Mutating a nanobody against a Rieske domain protein

The target is a Rieske domain-containing protein from Desulfobulbales, and the sequence used here may be a single domain of it. The site is a patch of loops and adjoining strands, with a mix of aromatic, polar and charged side chains.

Target sequence: MSTKFSRRSLLAWLGGLALALPLFRFIGFKVPRKPIYIEIHKSAPTNGVIVNSNFILFDKDDSCWALSRKCTHLGCKLNYLEEMDILECPCHQSKFNSTTGAVIEGPAKKPLQFYTVEKRDNDPLYVVTI

The binder is a nanobody (VHH) of 112 residues, which starts as: EVQLVESGGGLVQAGGSLRLSCVASGITSILQPLAWYRQPPGNERDWVATIFGRRKVYADSVKGRFTVSRDNAKNTLYLQMNSLEPEDTATYYCWDQTNGIWGQGTLVTVSS

The predicted pose of the binder on its target:
């Protein structure tokens, strides 16, 4: 069923849209997220893992990355289980892939936030972009 | 702006093969992880595979049957699906993990 628009109604819609567009843009405006750089001033130990309060950094097989330690179920802080090479939530035992942050086992349903890591020859030895 | 467009879905018999493509615009680094997810009818999206640099990681349910790859010259992510089973029926999505961007999806139907 099509809706009839009179000329007056159409002009009112266009006028309202013109006034609303800046407001929607202003109200719904997403300020571009400025990247946060976290400097790591130490090298990874033999197991290639640096645990920070907010993330776990991996330096393995000529690759570096970091995953958020915040469980996507209820926000508990994740532990790295080296023997199984997974991240596990102590609250409800959600399990996450240590490379991708993908959910292996719930109750969590969403993957972990992934952070890129720059490995450097000189201090700071790693720069994590959040 | 990153945009992801999947293609290559369709109807295939069990045991058959299919290759999905995801063309990415605005992605310039092989260090950015790109992933495949799938959403079976009436279910949540499940992770399938991720490519991150030289690393390729797969869900247990697809290991040995699916292969993810990337052609950086074409800025295209591929999913080669072999030995398809009816349980693989789903809408397959490309995922840019760094930017949080999903593609529109491509439907794969595997008939018995």
């Amino acid at each position: 069923m099509s809706t009839k628009f009179s000329r007056r109604s159409l002009l009112a819609w266009l006028g309202g849209l013109a006034l609303a567009l800046p407001l929607f843009r202003f109200i719904g405006f997403k300020v571009p997220r400025k990247p946060i750089y976290i400097e790591i001033h130490k090298s990874a130990p033999t197991n290639g893992v640096i645990v920070n309060s907010n993330f776990i950094l991996f330096d393995k097989d000529d690759s570096c990355w970091a995953l958020s330690r915040k469980c996507t179920h209820l926000g508990c802080k994740l532990n790295y289980l080296e023997e199984m090479d997974i991240l596990e939530c102590p609250c409800h035992q959600s399990k996450f892939n240590s490379t991708t942050g993908a959910v292996i086992e719930g109750p969590a349903k969403k993957p972990l936030q992934f952070y890129t890591v720059e490995k450097r020859d000189n201090d700071p030895l790693y720069v994590v972009t959040i | 702006e990153v945009q992801l467009v999947e293609s290559g879905g369709g109807l295939v018999q069990a045991g058959g093969s299919l290759r999905l493509s995801c063309v990415a615009s605005g992605i310039t680094s092989i260090l950015q992880p790109l992933a495949w997810y799938r959403q079976p009818p009436g279910n949540e999206r499940d992770w399938v595979a991720t490519i991150f640099g030289r690393r390729k990681v797969y869900a247990d349910s697809v290991k040995g049957r699916f292969t993810v790859s990337r052609d950086n010259a074409k800025n295209t992510l591929y999913l080669q699906m072999n030995s398809l089973e009816p349980e693989d029926t789903a809408t397959y999505y490309c995922w840019d993990q760094t930017n949080g961007i999903w593609g529109q999806g491509t439907l794969v139907t595997v008939s018995s």

All structures here are computer models, and every effect on binding is predicted from them rather than measured. Residues are numbered sequentially along each chain, not by an antibody scheme.

In the starting model, the binder's P33 (CDR1), F52 (CDR2) and Q97 (CDR3) gather around target F114. CDR2 also covers target S63, W65, T99 and T100. From the binder's framework, W47 rests on target A102 and E44 forms a salt bridge with target K109. Each variant is made from, and compared with, the current lead, meaning the best design so far.

1. Could K56L in CDR2, together with N99R in CDR3, boost the binder's affinity for the target? Prediction: Yes, the pair likely boosts binding. Neither position makes lasting contact with the target before or after, so the contacts do not explain the gain, and neither mutation can be credited alone. Both are carried forward in the new lead.

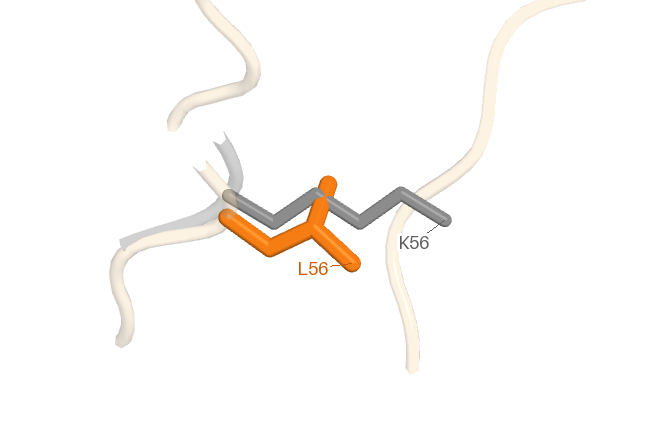
The binder's K56L, with no target residue near enough to draw; close-ups show the old side chain in gray, the new one in orange and any target residues in blue. In every panel, a dashed line is a polar contact in that particular model; a bond that most other predictions lack is treated as absent in the text.

2. Does the variant with F52M in CDR2 and T98I in CDR3 bind the target less well than the current lead? Prediction: No, about as well. Methionine lies against target W65 and F114, as phenylalanine does. Binder T98 only grazes target F114 and T116, whereas I98 makes a backbone hydrogen bond to target Q113 and rests against F114 and Y115. Elsewhere, binder Y37 meets target P111, binder W47 meets target T100, and binder Q97 gains a main-chain hydrogen bond with target F114, while binder V57 loses target T99. A busier interface need not mean stronger predicted binding, and neither mutation is kept.

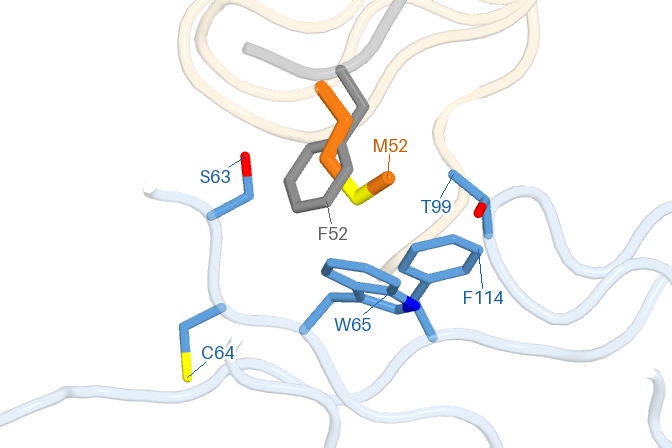
The binder's F52M, with target S63, C64, W65, T99 and F114.

3. Would T50S in CDR2 help or hurt the interaction with the target? Prediction: Hurt, and badly. Binder T50 sits against target T100, but with serine the nanobody cannot be placed reliably on the target. Serine keeps the hydroxyl and lacks only a methyl group, which suggests that threonine's branched shape matters, either for filling this spot or for steadying the local backbone. T50 stays.

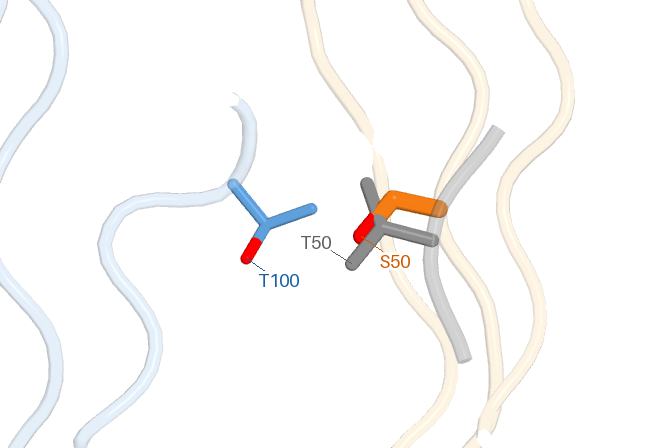
The binder's T50S, with target T100.

4. Do the CDR2 mutations T50K, R55I and V57S make this binder stickier to the target? Prediction: No, far less sticky. In the current lead, T50 touches target T100, V57 touches target T99 and T100, and R55 lies on target W65 while forming a salt bridge with target D61. The variant yields no trustworthy bound arrangement. It introduces a long charged chain, removes the salt-bridging group and shrinks a hydrophobic contact, and any of these could be responsible. None is kept.

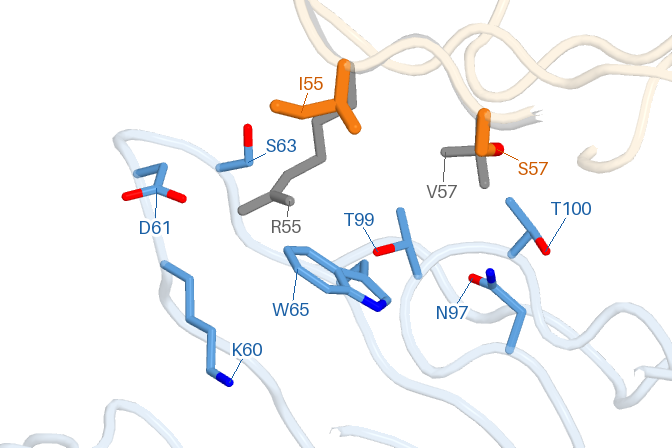
The binder's R55I and V57S, overlaid on the earlier design's pose, with target residues including D61, W65, T99 and T100.

5. What is the expected affinity change for Q97G in CDR3? Prediction: An increase. The glutamine hydrogen-bonds to the backbone of target T100 and L112 and leans on target F114. Glycine gives up those contacts and instead bonds, backbone to backbone, with F114. Binder Y37 and W102 now reach target P111 and binder W47 reaches target T100, although binder V57 loses target T99. Removing the side chain plausibly lets CDR3 and the framework settle closer to the target. Q97G joins the lead.

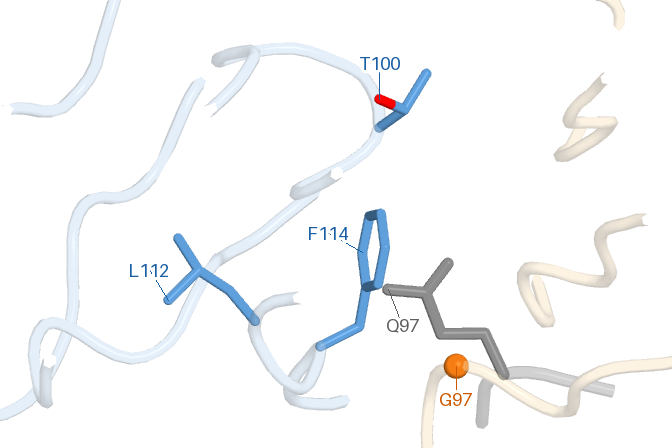
The binder's Q97G, with target T100, L112 and F114.

6. Does binding rise after T50R in CDR2? Prediction: No, it falls steeply. The compact threonine against target T100 gives way to a long, positively charged side chain, and no convincing complex emerges. Arginine is probably hard to accommodate here. Since the smaller serine also fares poorly, the position seems to call for a close match in shape. The lead keeps T50.

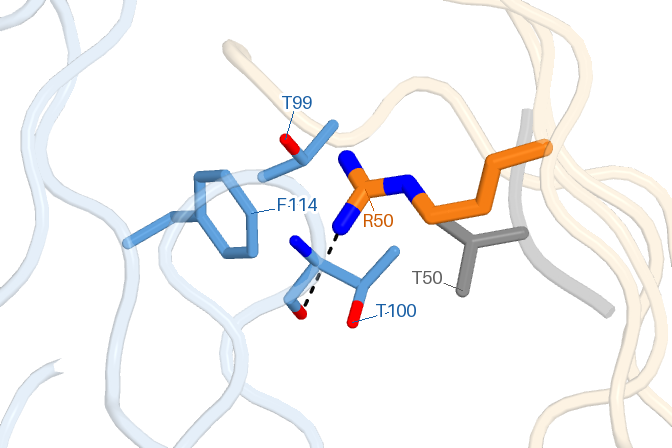
The binder's T50R, with target T99, T100 and F114.

7. Could G97S in CDR3 strengthen the binder's hold on the target? Prediction: No, it likely weakens it greatly. Serine preserves the main-chain hydrogen bond with target F114 and even adds packing against that residue, so the contacts alone do not account for the loss. The close approach may depend on a spacing or backbone shape that glycine adopts more easily. G97 is retained.

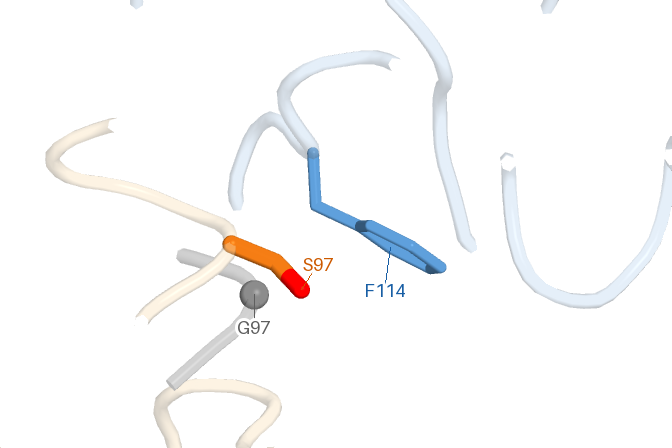
The binder's G97S, with target F114.

8. Does the G97I variant bind the target less well than the current lead? Prediction: Yes, much less well. Isoleucine puts a bulky, branched group where the CDR3 backbone bonds to target F114, and the model no longer settles on a dependable placement. A hydrophobic side chain might seem a natural partner for phenylalanine, but here it probably obstructs the meeting of the two backbones. The lead is unchanged.

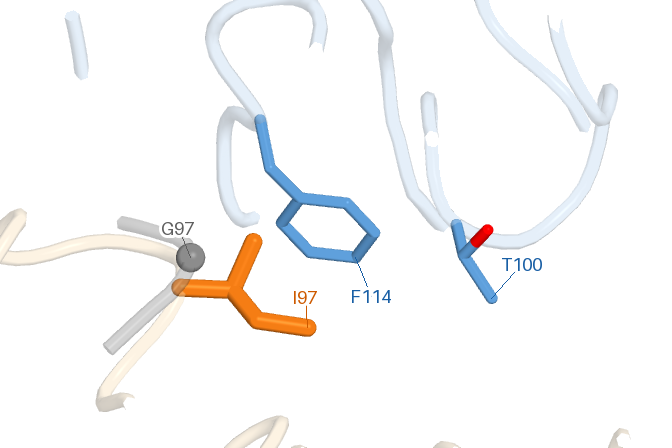
The binder's G97I, with target T100 and F114.

9. Would G97E help or hurt the interaction? Prediction: Hurt, by a wide margin. Where glycine bonds to the backbone of target F114, glutamate leaves the binding mode uncertain. Size is unlikely to be the whole reason, since the similarly sized glutamine gives a defined interface in earlier designs. Glutamine's amide can donate hydrogen bonds to the target backbone, perhaps partly repaying its bulk, while a charged glutamate cannot and is costly to bury. Glycine stays.

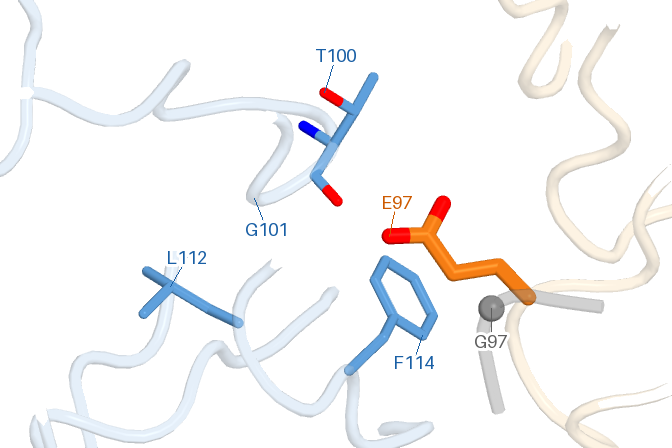
The binder's G97E, with target T100, G101, L112 and F114.

10. Does R55A in CDR2 make the nanobody stickier to the target? Prediction: No, much less sticky. In the current lead, R55 forms a salt bridge with target D61, and with alanine no credible docking is found. The mutation removes both the charge and most of the side chain's reach, so this variant cannot tell which matters more. It is set aside.

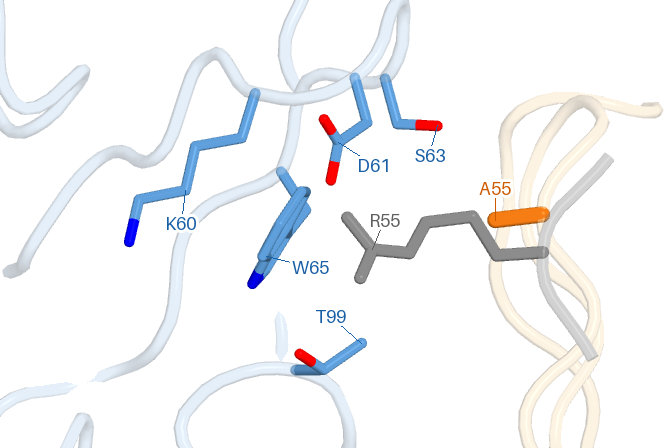
The binder's R55A, with target K60, D61, S63, W65 and T99.

11. What affinity change is expected for F52Y in CDR2? Prediction: None to speak of. Phenylalanine contacts target W65, T99 and F114, and tyrosine keeps the aromatic partners while losing T99. As with methionine earlier, nonpolar contact with W65 and F114 appears to suffice, and the added hydroxyl brings no evident benefit. The mutation is not carried forward.

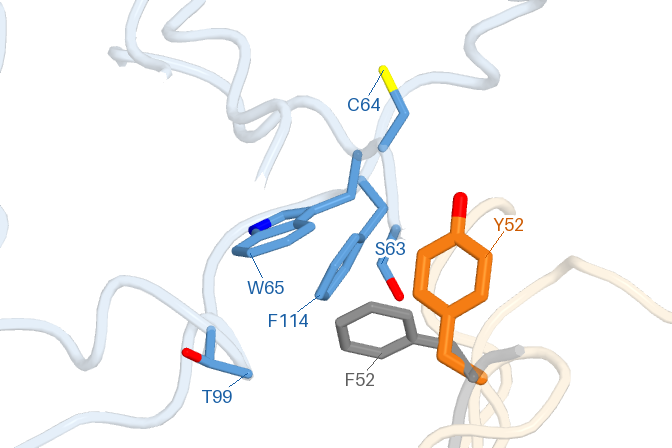
The binder's F52Y, with target S63, C64, W65, T99 and F114.

12. Does binding rise after R54I in CDR2? Prediction: No, it stays roughly flat. Neither arginine nor isoleucine engages the target consistently here, which may be why so large a change in chemistry has so little effect. The lead keeps R54.

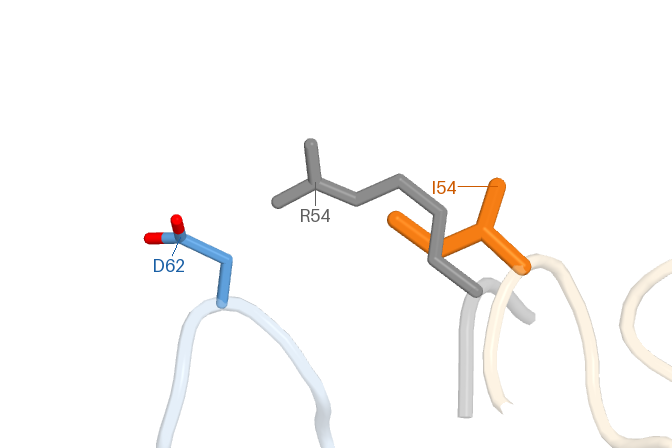
The binder's R54I, with target D62.

13. Could G100N in CDR3 boost affinity for the target? Prediction: Yes, it likely boosts binding a great deal. Binder G100 has no stable partner on the target, whereas asparagine rests against target Q113, next to the F114 that binder G97 already holds. A small polar amide is a reasonable neighbor for glutamine, and replacing glycine may also stiffen the loop, although the modelled contact is simply packing. This variant becomes the current lead.

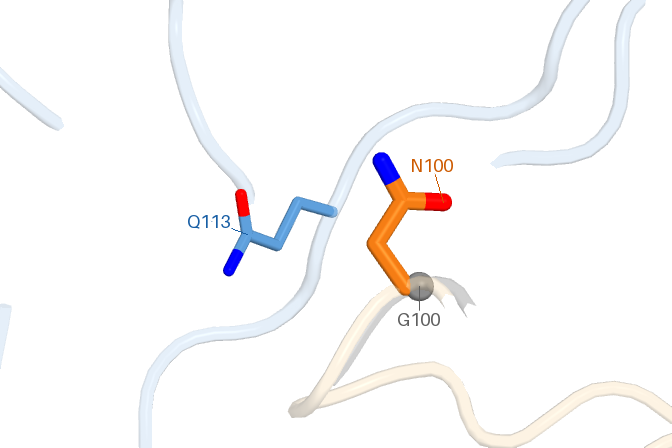
The binder's G100N, with target Q113.

14. Does the CDR3 variant with G97F, T98V and N100D bind less well than the current lead? Prediction: Yes, far less well. In the lead, G97 bonds to the backbone of target F114, T98 makes a backbone hydrogen bond to target Q113, and N100 lies against that same glutamine. The variant's placement is too uncertain to read new contacts from. Earlier results at binder position 97 make phenylalanine a likely culprit, but the valine and the new negative charge are not tested separately. All three are dropped.

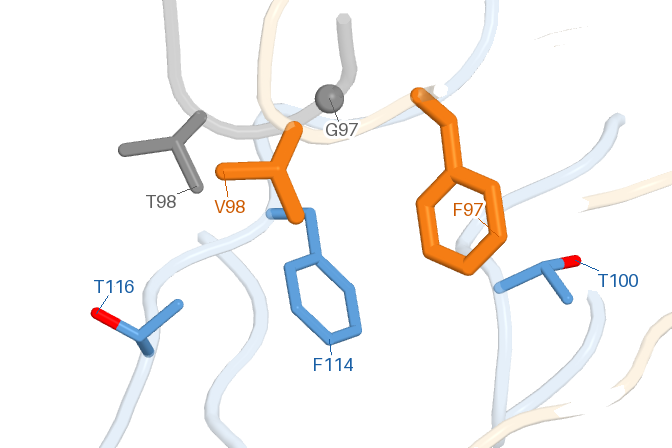
The binder's T98V and G97F, with target T100, F114 and T116.

15. Would I30S in CDR1, with F52V and R55L in CDR2, help or hurt the interaction? Prediction: Help. Binder position 30 has no persistent target contact either way. In the current lead, F52 touches only target W65, while V52 touches both W65 and F114. L55 gives up arginine's salt bridge to target D61 but keeps W65 and adds S63, and binder R54 gains a backbone hydrogen bond to target S63. The salt bridge is thus dispensable in this combination, perhaps because leucine supplies packing that alanine cannot. No single mutation can claim the gain, and all three are kept.

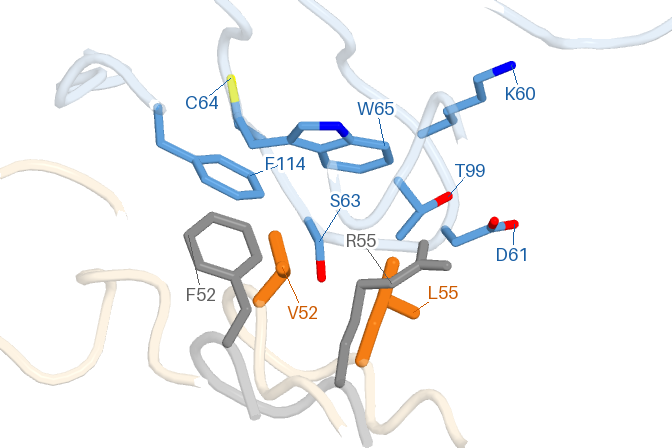
The binder's R55L and F52V, with target residues including D61, S63, W65 and F114.

The best design overall is variant 15, which carries I30S, F52V, R55L, K56L, Q97G, N99R and G100N. It is predicted to bind far better than the starting nanobody, and its interface is modelled with confidence.

Final sequence: EVQLVESGGGLVQAGGSLRLSCVASGITSSLQPLAWYRQPPGNERDWVATIVGRLLVYADSVKGRFTVSRDNAKNTLYLQMNSLEPEDTATYYCWDGTRNIWGQGTLVTVSS

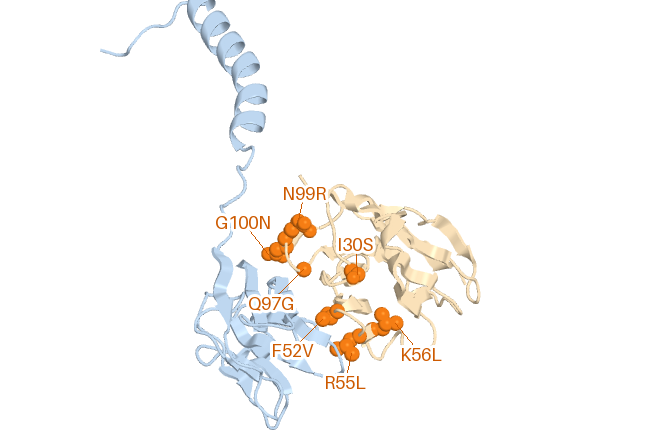
The whole final complex, with the target in pale blue, the binder in pale orange and the side chains that differ from the start as orange spheres.

The predictions favor a binder whose CDR3 lies close along target P111 to F114. That means glycine at binder position 97 for a main-chain bond with target F114, a backbone bond from position 98 to target Q113, and asparagine at position 100 against Q113. Around this stretch, binder Y37, W95 and W102 meet target P111, binder P33 meets target F114, binder W47 covers target T100 and A102, and binder E44 pairs with target K109, though none of these supporting residues is tested by mutation.

In CDR2, the predictions favor threonine at position 50 against target T100, a largely nonpolar side chain at 52 facing target W65 and F114, and a substantial one at 55, either arginine reaching target D61 or, in the final combination, leucine against target S63 and W65. They disfavor shrinking binder T50 or making it long and charged, cutting position 55 back to alanine, and replacing G97 with even a small side chain.